The target is a methyltransferase from Eubacteriales, possibly a single domain of it. Its site combines hydrophobic side chains on strands with neighbouring, largely polar loops.

Target sequence: MDKVLVEIQVPAINEVYDAFIPVDVQLGQVTELVGRLVEKLSDGNFRFSNTTVLCNAETGNIYDINIVVEELKIKNGSRFILI

Starting antibody Fv: VH: QVQLVQSGAEVKKPGSSVKVSCKASGYSINQAWMHWVRQAPGQGLEWIGYIIPLKGYTEYNQKFKDKATITADESTNTAYMELSSLRSEDTAVYYCARADEYNTYWGQGTLVTVSS VL: DIQMTQSPSTLSASVGDRVTITCSASSSVYSLHWYQQKPGKAPKLLIYTNSNLQSGVPARFSGSGSGTEFTLTISSLQPDDFATYYCHQPDPLRYTFGQGTKVEVK

The predicted pose of the binder on its target:
């Protein structure tokens, strides 16, 4: 399964995480995967919810949950903001 | 074609408040962050803060944390910034701004003048 | 907090001159934008992400640099280029602007 290593910035708790994300799934699934991982790693200081979103780290634009990761031009080291 | 249109100029007395609007067209404000920036007469650009309208989440430059309140209304596709306890040094042009990968879209600016 | 320092603050030039404006960041930034602003107008984006020319901006404008040191160059100044220029660190978590460089007629 193809994966990319990405950086996840979490401003609400002032933390940054590295995560592998699969390229063949929709961003909604990635958002849940990353959100639950960050919740666990932060000992619940970040709480995943149905309003949790991934944003482009350069602009803050919120990604459409129906886009498949492979459709984005991302690579190892690409950066995201989790809110 | 993304466009941001701001409310008109305001003249205010010290101690009062003002609420500036920024109406978006060409996109839903829930798709992006909205920033506010000010420019005092003859001065440079100064970042005030942002809102993520989808979440109602805001962050502020520390300088403006007790001065500015940023809100948004999805139903009218409009962001707002309220300035409280106005003083003469709050006289400035206030801009809303939104970025994508290739551009930053600015409102036309709203002059707020604070004088007795 | 990242500080953005532009040099010079004011520059007197004649039409046809090569104009160079620098922006120094107190620590590394991922990307840097350049804006032009004329009196009474909102800032206009010229260069995005260090060196990319915005659509509709004349080719005499160019940007270069990375890390902490960035340069805006106007290869042959035109009458329309007398304006104030700002560098901008566009991290959506915190916008930071340089103090501006006014390019004025000599």
């Amino acid at each position: 399964m193809d994966k990319v290593l990405v950086e996840i910035q979490v401003p609400a708790i002032n933390e940054v995480y590295d995560a592998f994300i699969p390229v063949d799934v929709q961003l909604g699934q990635v958002t849940e995967l990353v959100g639950r991982l960050v919740e666990k790693l932060s000992d619940g200081n970040f709480r995943f919810s149905n309003t949790t979103v991934l944003c482009n780290a350069e602009t803050g634009n919120i990604y459409d949950i129906n886009i498949v990761v492979e459709e984005l031009k991302i690579k190892n080291g690409s950066r995201f903001i989790l809110i | 074609q993304v466009q941001l249109v701001q409310s008109g100029a305001e003249v205010k007395k010290p101690g009062s408040s003002v609420k500036v609007s920024c109406k978006a067209s060409g996109y839903s404000i829930n798709q992006a962050w909205m920033h506010w920036v000010r420019q005092a007469p003859g001065q440079g650009l100064e970042w005030i803060g942002y809102i993520i309208p989808l979440k109602g989440y805001t962050e502020y430059n520390q300088k403006f944390k007790d001065k500015a309140t940023i809100t948004a209304d999805e139903s009218t596709n409009t962001a707002y910034m309220e300035l409280s306890s106005l003083r003469s040094e709050d006289t400035a042009v206030y801009y809303c701004a939104r970025a994508d990968e290739y551009n930053t879209y600015w409102g036309q600016g709203t002059l707020v003048t604070v004088s007795s | 907090d990242i500080q953005m320092t532009q040099s010079p603050s004011t520059l007197s030039a004649s039409v046809g001159d090569r104009v160079t404006i620098t922006c120094s960041a107190s620590s590394s930034v991922y990307s840097l934008h350049w804006y032009q602003q004329k009196p009474g107008k909102a800032p206009k984006l010229l260069i995005y992400t260090n060196s990319n020319l915005q659509s509709g901006v004349p080719a005499r404008f160019s940007g270069s640099g990375s890390g902490t040191e960035f340069t805006l160059t106007i290869s042959s100044l035109q009458p329309d280029d007398f304006a104030t220029y700002y560098c901008h660190q566009p991290d959506p978590l915190r916008y930071t602007f340089g103090q501006g460089t006014k390019v004025e007629v000599k």

The prefixes H: and L: mark the binder's heavy and light chains, each numbered sequentially, and unprefixed residues belong to the target. All structures and outcomes here are computed, so experiments might tell a different story.

At the start, H:Trp33 rests against Cys55, Gly60 and Ile81, while H:Lys55 reaches Thr51 and Ile83. L:Pro92 lies along the loop from Ala57 to Gly60, and L:Leu93 meets Pro11 and Ile81. Each variant is built on and compared with the baseline, the best design so far.

## Variant 1

Problem: What does H:Asp100Glu/L:Pro92Lys do?

Solution: It is predicted to be severely damaging. H:Asp100 only grazes Thr59 and Asn61, whereas L:Pro92 fits against the target loop. A long, charged lysine may spoil that fit, but the variant cannot be placed reliably and neither mutation is tested alone.

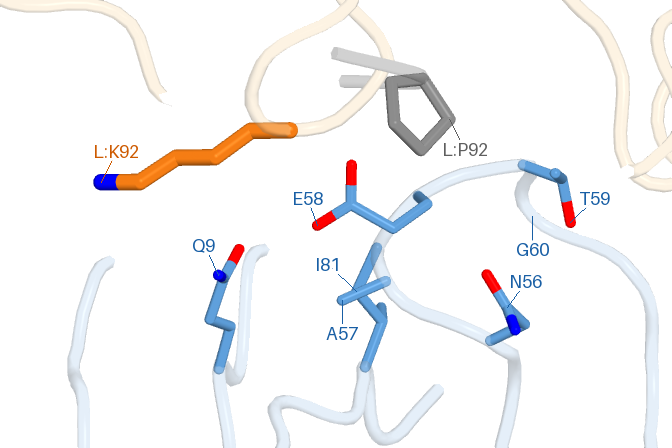
L:Pro92Lys is overlaid on the baseline pose near Ala57 to Gly60, with the old side chain gray, the new one orange and target residues blue. The close-ups each come from a single predicted structure, whose polar contacts are dashed; the text counts only contacts that most of the models share.

## Variant 2

Problem: How does H:Asp100Leu/L:Leu93Asn fare?

Solution: This pair is predicted to be highly damaging, and no dependable complex emerges. Polar asparagine may be a poor substitute for leucine against Pro11 and Ile81, though losing H:Asp100 could also matter.

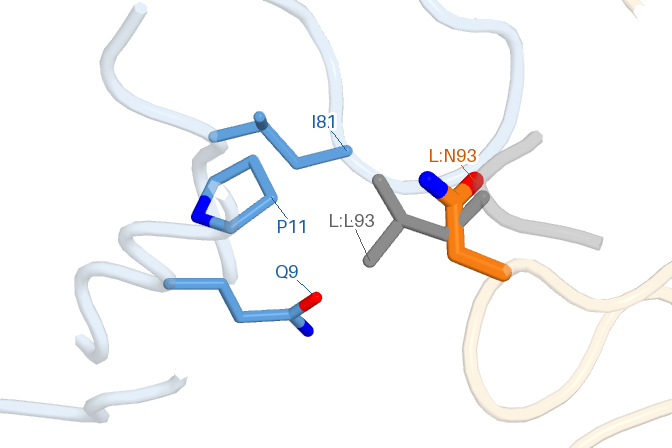
L:Leu93Asn is overlaid on the baseline pose beside Gln9, Pro11 and Ile81.

## Variant 3

Problem: What follows from H:Leu54Pro?

Solution: The mutation is predicted to be damaging. Proline keeps leucine's contact with Ile62. Elsewhere, H:Trp33 gains contact with Ile62 and a backbone hydrogen bond to Gly60, while L:Pro92 loses Thr59. These mixed changes offer no clear explanation.

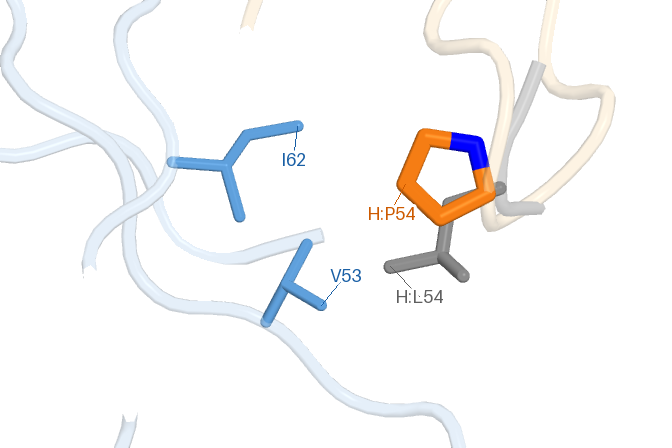
H:Leu54Pro appears with Val53 and Ile62.

## Variant 4

Problem: What is the effect of H:Ala32Thr/H:Trp33Phe?

Solution: Together they are predicted to be strongly advantageous, and the variant becomes the baseline. Where alanine hardly reaches the target, threonine hydrogen-bonds to the backbone of Thr59, Gly60 and Asn61 and to the Asn61 side chain. Phenylalanine gives up tryptophan's hydrogen bond to Gly60 and its Cys55 contact, but still lies against Gly60 and Ile81. The new polar network plausibly helps, although the credit cannot be divided.

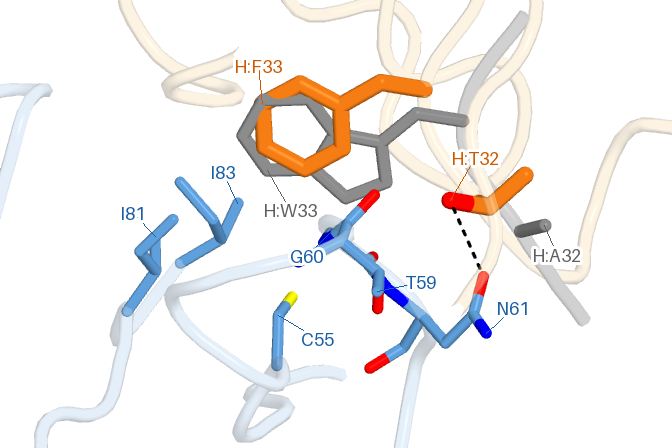
H:Ala32Thr/H:Trp33Phe is shown with Cys55, Thr59, Gly60, Asn61 and Ile81.

## Variant 5

Problem: How does H:Lys55Phe compare with the baseline?

Solution: It is predicted to be very damaging. Lysine hydrogen-bonds to the backbone and side chain of Thr51 and leans on Ile83. A phenyl ring cannot supply those bonds, which may be why no convincing binding arrangement is found.

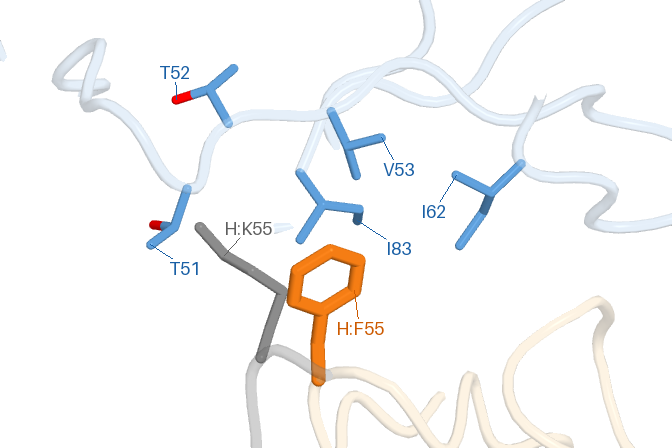
H:Lys55Phe is drawn near Thr51, Val53 and Ile83.

## Variant 6

Problem: What happens with H:Asn30Gln/H:Tyr57Phe?

Solution: The pair is predicted to be tolerated, with no real change, so the baseline stays. H:Gln30 remains as marginal to Ile62 as asparagine, and H:Phe57 keeps the ring's contacts with Pro11 and Ala12. The tyrosine hydroxyl seems dispensable here.

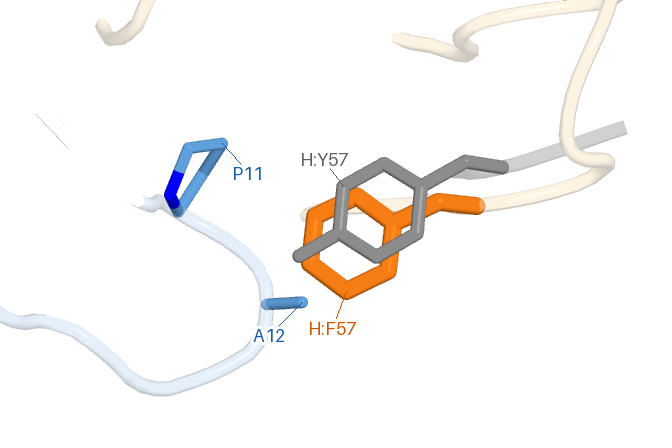
H:Tyr57Phe appears beside Pro11 and Ala12.

## Variant 7

Problem: What does H:Glu59Met do?

Solution: The prediction is a strongly damaging effect. Both side chains merely brush Pro11, so direct contacts do not explain it. The cause may be indirect: H:Tyr57 loses Ala12 and L:Pro92 loses Gly60, although L:Ser31 gains a hydrogen bond to Glu58.

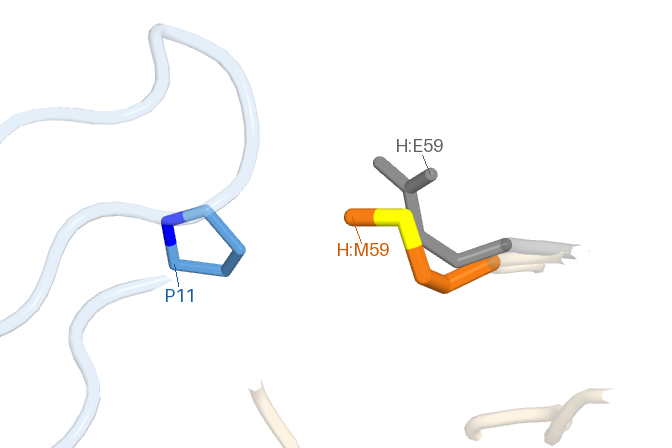
H:Glu59Met is shown with Pro11.

## Variant 8

Problem: How does H:Phe33Gly/H:Lys55Phe fare?

Solution: This combination is predicted to be severely damaging, and its placement is uncertain. It removes both the ring against Gly60 and Ile81 and the lysine bonded to Thr51. Since H:Lys55Phe is very damaging alone, the glycine's share is unknown.

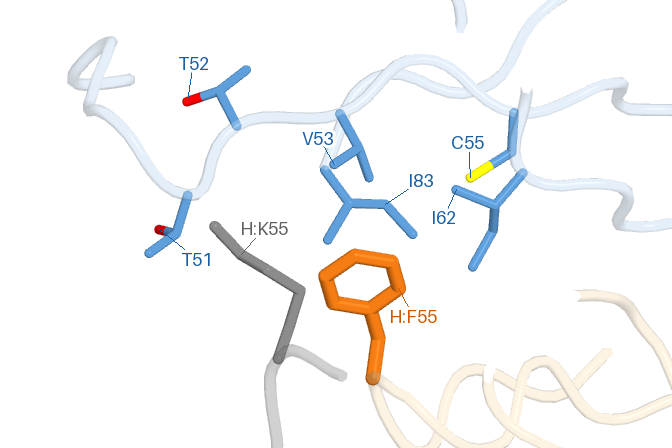
H:Lys55Phe is drawn with Thr51, Cys55, Ile62 and Ile83.

## Variant 9

Problem: What follows from L:Leu93Phe?

Solution: Phenylalanine here is predicted to be highly damaging. Leucine nestles among Gln9, Pro11 and Ile81, whereas the variant yields no trustworthy complex. Both residues are hydrophobic, which suggests that size and shape matter at this spot.

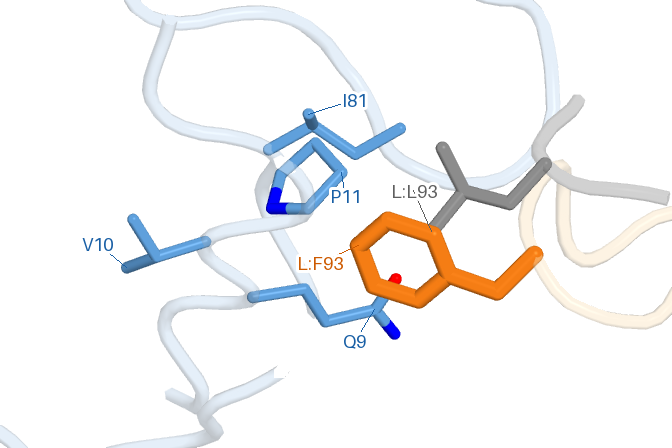
L:Leu93Phe appears with Gln9, Val10, Pro11 and Ile81.

## Variant 10

Problem: What is the effect of H:Thr32Ser/H:Ala99Leu?

Solution: The two are predicted to be very damaging together. Serine keeps a hydroxyl but lacks the methyl group that may seat threonine against Asn61. Leucine may crowd Thr59 and Asn61, which alanine only skims. Without a reliable structure, either explanation remains open.

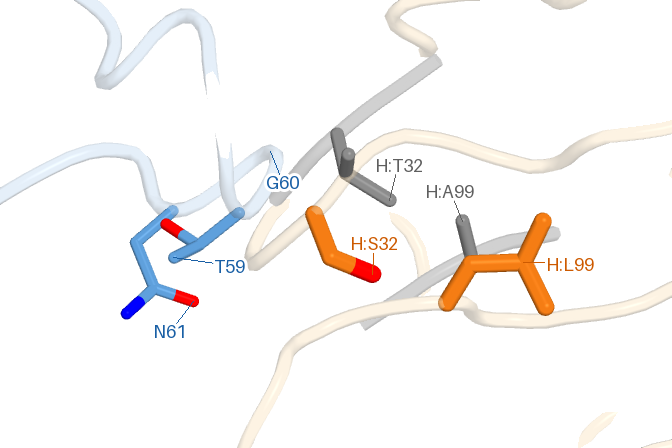
H:Thr32Ser/H:Ala99Leu is shown beside Thr59, Gly60 and Asn61.

## Variant 11

Problem: What happens with L:Tyr95Trp?

Solution: It is predicted to be advantageous and joins the baseline. Neither residue touches the target consistently, but H:Asp100 replaces H:Arg98 as a hydrogen-bond partner of Asn61. The larger ring may act indirectly, by adjusting how the binder's loops sit together.

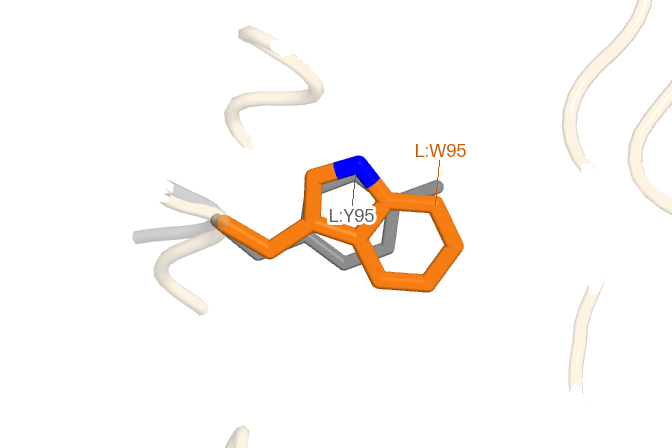
L:Tyr95Trp is shown with no target residue close enough to draw.

## Variant 12

Problem: How does H:Tyr57Arg compare with the baseline?

Solution: Arginine is predicted to be damaging. Tyrosine covers Pro11 and Ala12 and hydrogen-bonds to the Pro11 backbone, while arginine retains only the packing against Pro11. H:Lys55 also loses its packing against Thr51, and L:Leu93 loses Gln9. A charged group probably suits this nonpolar patch poorly.

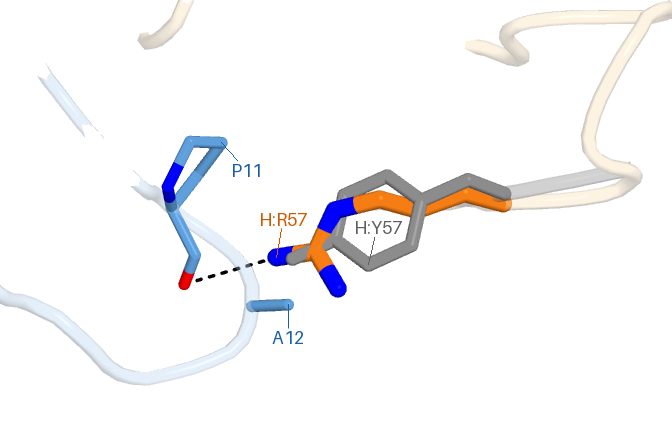
H:Tyr57Arg is drawn beside Pro11 and Ala12.

## Variant 13

Problem: What does H:Ile52Val/H:Ala99Gly do?

Solution: The pair is predicted to be advantageous, and both mutations carry forward. Valine largely withdraws from isoleucine's contact with Ile83, and glycine, like alanine, scarcely meets Thr59 and Asn61. Meanwhile, H:Phe33 gains packing against Ile81 and Ile83. Trimming one or both side chains may let that ring settle closer.

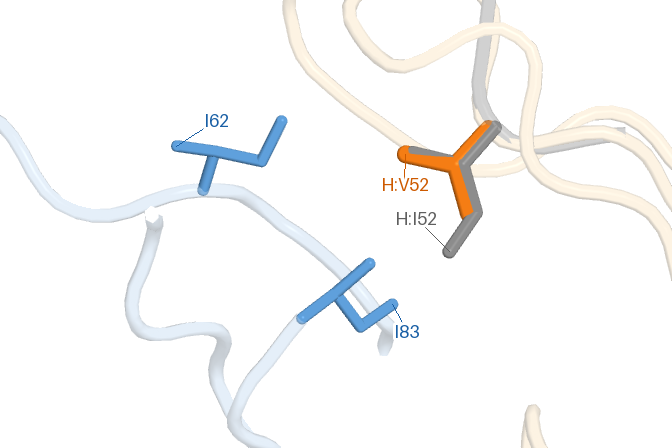
H:Ile52Val appears with Ile62 and Ile83.

## Variant 14

Problem: What follows from H:Phe33Tyr?

Solution: This mutation is predicted to be severely damaging. Phenylalanine contacts Cys55, Gly60, Ile81 and Ile83, but tyrosine loses Cys55 and Ile81. A hydroxyl at the ring's tip is probably hard to accommodate on this hydrophobic surface.

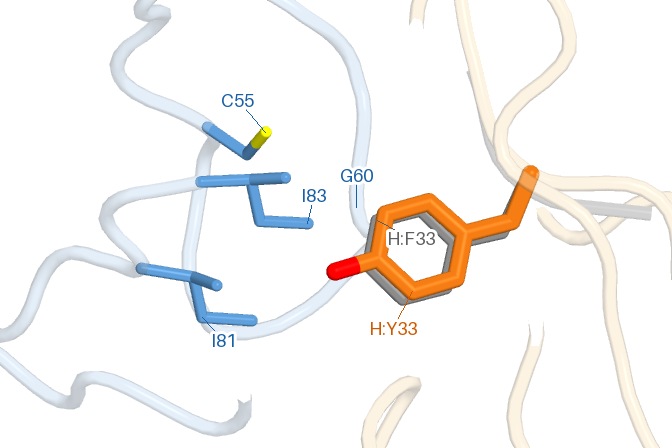
H:Phe33Tyr is shown among Cys55, Gly60, Ile81 and Ile83.

## Variant 15

Problem: How does L:Tyr30Arg fare?

Solution: It is predicted to be tolerated, with no net gain, and is not kept. Arginine preserves tyrosine's contact with Arg79 and adds a salt bridge to Glu58. Repulsion from the positively charged Arg79 may cancel that benefit.

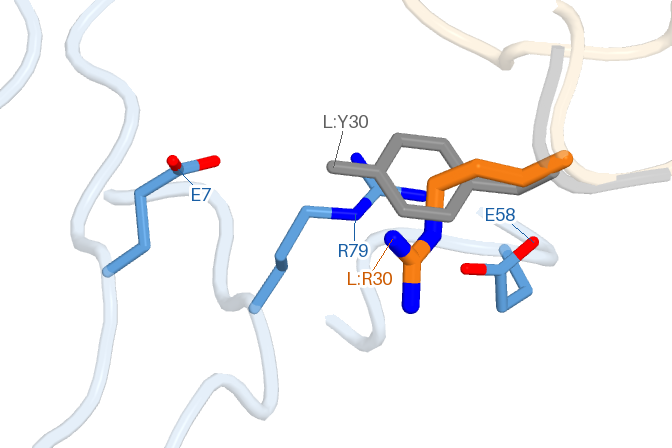
L:Tyr30Arg is drawn with Glu7, Glu58 and Arg79.

## Variant 16

Problem: What is the effect of H:Tyr57Trp/L:Leu93Glu?

Solution: A strongly damaging effect is predicted. Tryptophan still covers Pro11, Ala12 and Ile83 but lacks tyrosine's hydrogen bond to the Ala12 backbone, and H:Phe33 loses Ile81. Glutamate keeps leucine's neighbours, Gln9, Pro11 and Ile81. Burying its charge there is probably costly, though neither mutation is isolated.

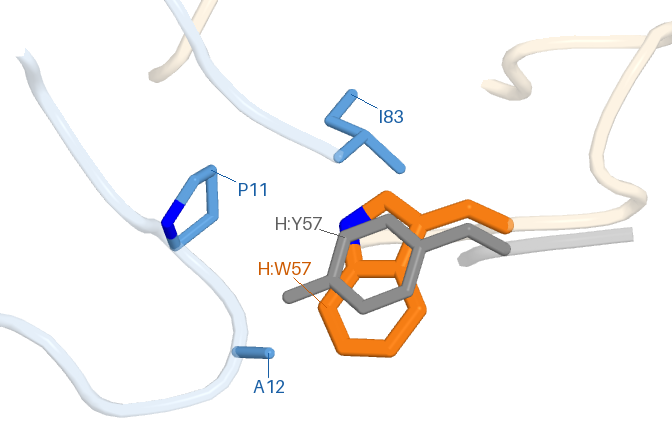
H:Tyr57Trp appears beside Pro11, Ala12 and Ile83.

## Variant 17

Problem: What happens with H:Tyr57Ile?

Solution: Isoleucine is predicted to be tolerated, about level with the baseline, which stays in place. It touches Ile83 but gives up Pro11 and Ala12. H:Val52 gains Ile83, while H:Phe33 loses Ile81 and Ile83, and L:Pro92 loses Ile81. The contacts do not explain why these losses cost so little.

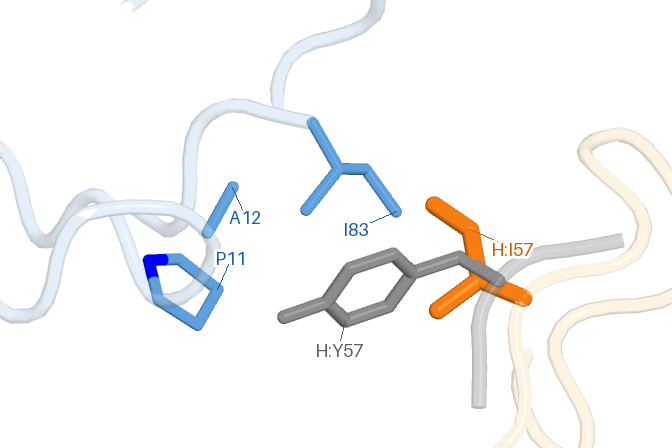
H:Tyr57Ile is shown with Pro11, Ala12 and Ile83.

## The final design

The best design is variant 13, which carries H:Ala32Thr/H:Trp33Phe/H:Ile52Val/H:Ala99Gly/L:Tyr95Trp. It is predicted to be far better than the start, and its interface is modelled with confidence.

Final sequence: VH: QVQLVQSGAEVKKPGSSVKVSCKASGYSINQTFMHWVRQAPGQGLEWIGYIVPLKGYTEYNQKFKDKATITADESTNTAYMELSSLRSEDTAVYYCARGDEYNTYWGQGTLVTVSS VL: DIQMTQSPSTLSASVGDRVTITCSASSSVYSLHWYQQKPGKAPKLLIYTNSNLQSGVPARFSGSGSGTEFTLTISSLQPDDFATYYCHQPDPLRWTFGQGTKVEVK

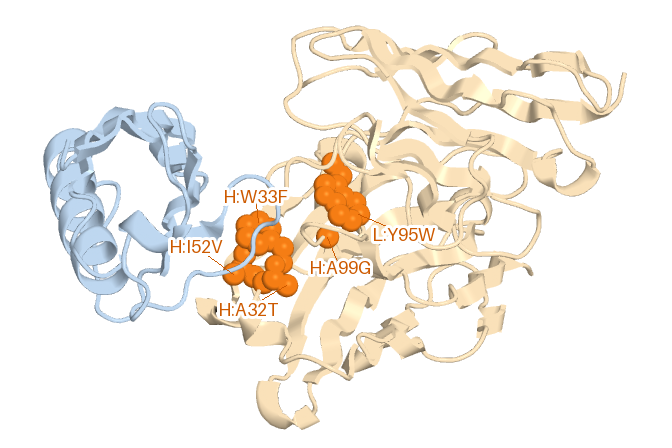
The final complex shows the target in pale blue and the binder in pale orange, with side chains that differ from the start as orange spheres.

The predictions favor a closely fitted hydrophobic centre bordered by hydrogen bonds. At the centre, H:Phe33 offers a plain aromatic ring to Cys55, Gly60, Ile81 and Ile83, L:Leu93 supplies a medium-sized aliphatic side chain against Pro11 and Ile81, and the compact L:Pro92 follows the adjacent loop. At the border, H:Thr32 and H:Asp100 provide short polar partners for Asn61, H:Lys55 bonds to Thr51, and Ile62 meets both H:Leu54 and the backbone of H:Gln31. Small residues at H:52 and H:99 are favored as a pair, as is tryptophan at L:95, away from direct contact. There is some freedom at H:57, which accepts tyrosine, phenylalanine or isoleucine, and at L:30, which accepts tyrosine or arginine.

The predictions argue against tyrosine at H:33, proline at H:54, phenylalanine at H:55 or L:93, arginine at H:57 and methionine at H:59. Polar or charged replacements at L:92 and L:93 also look unfavorable, though that evidence comes only from paired mutations.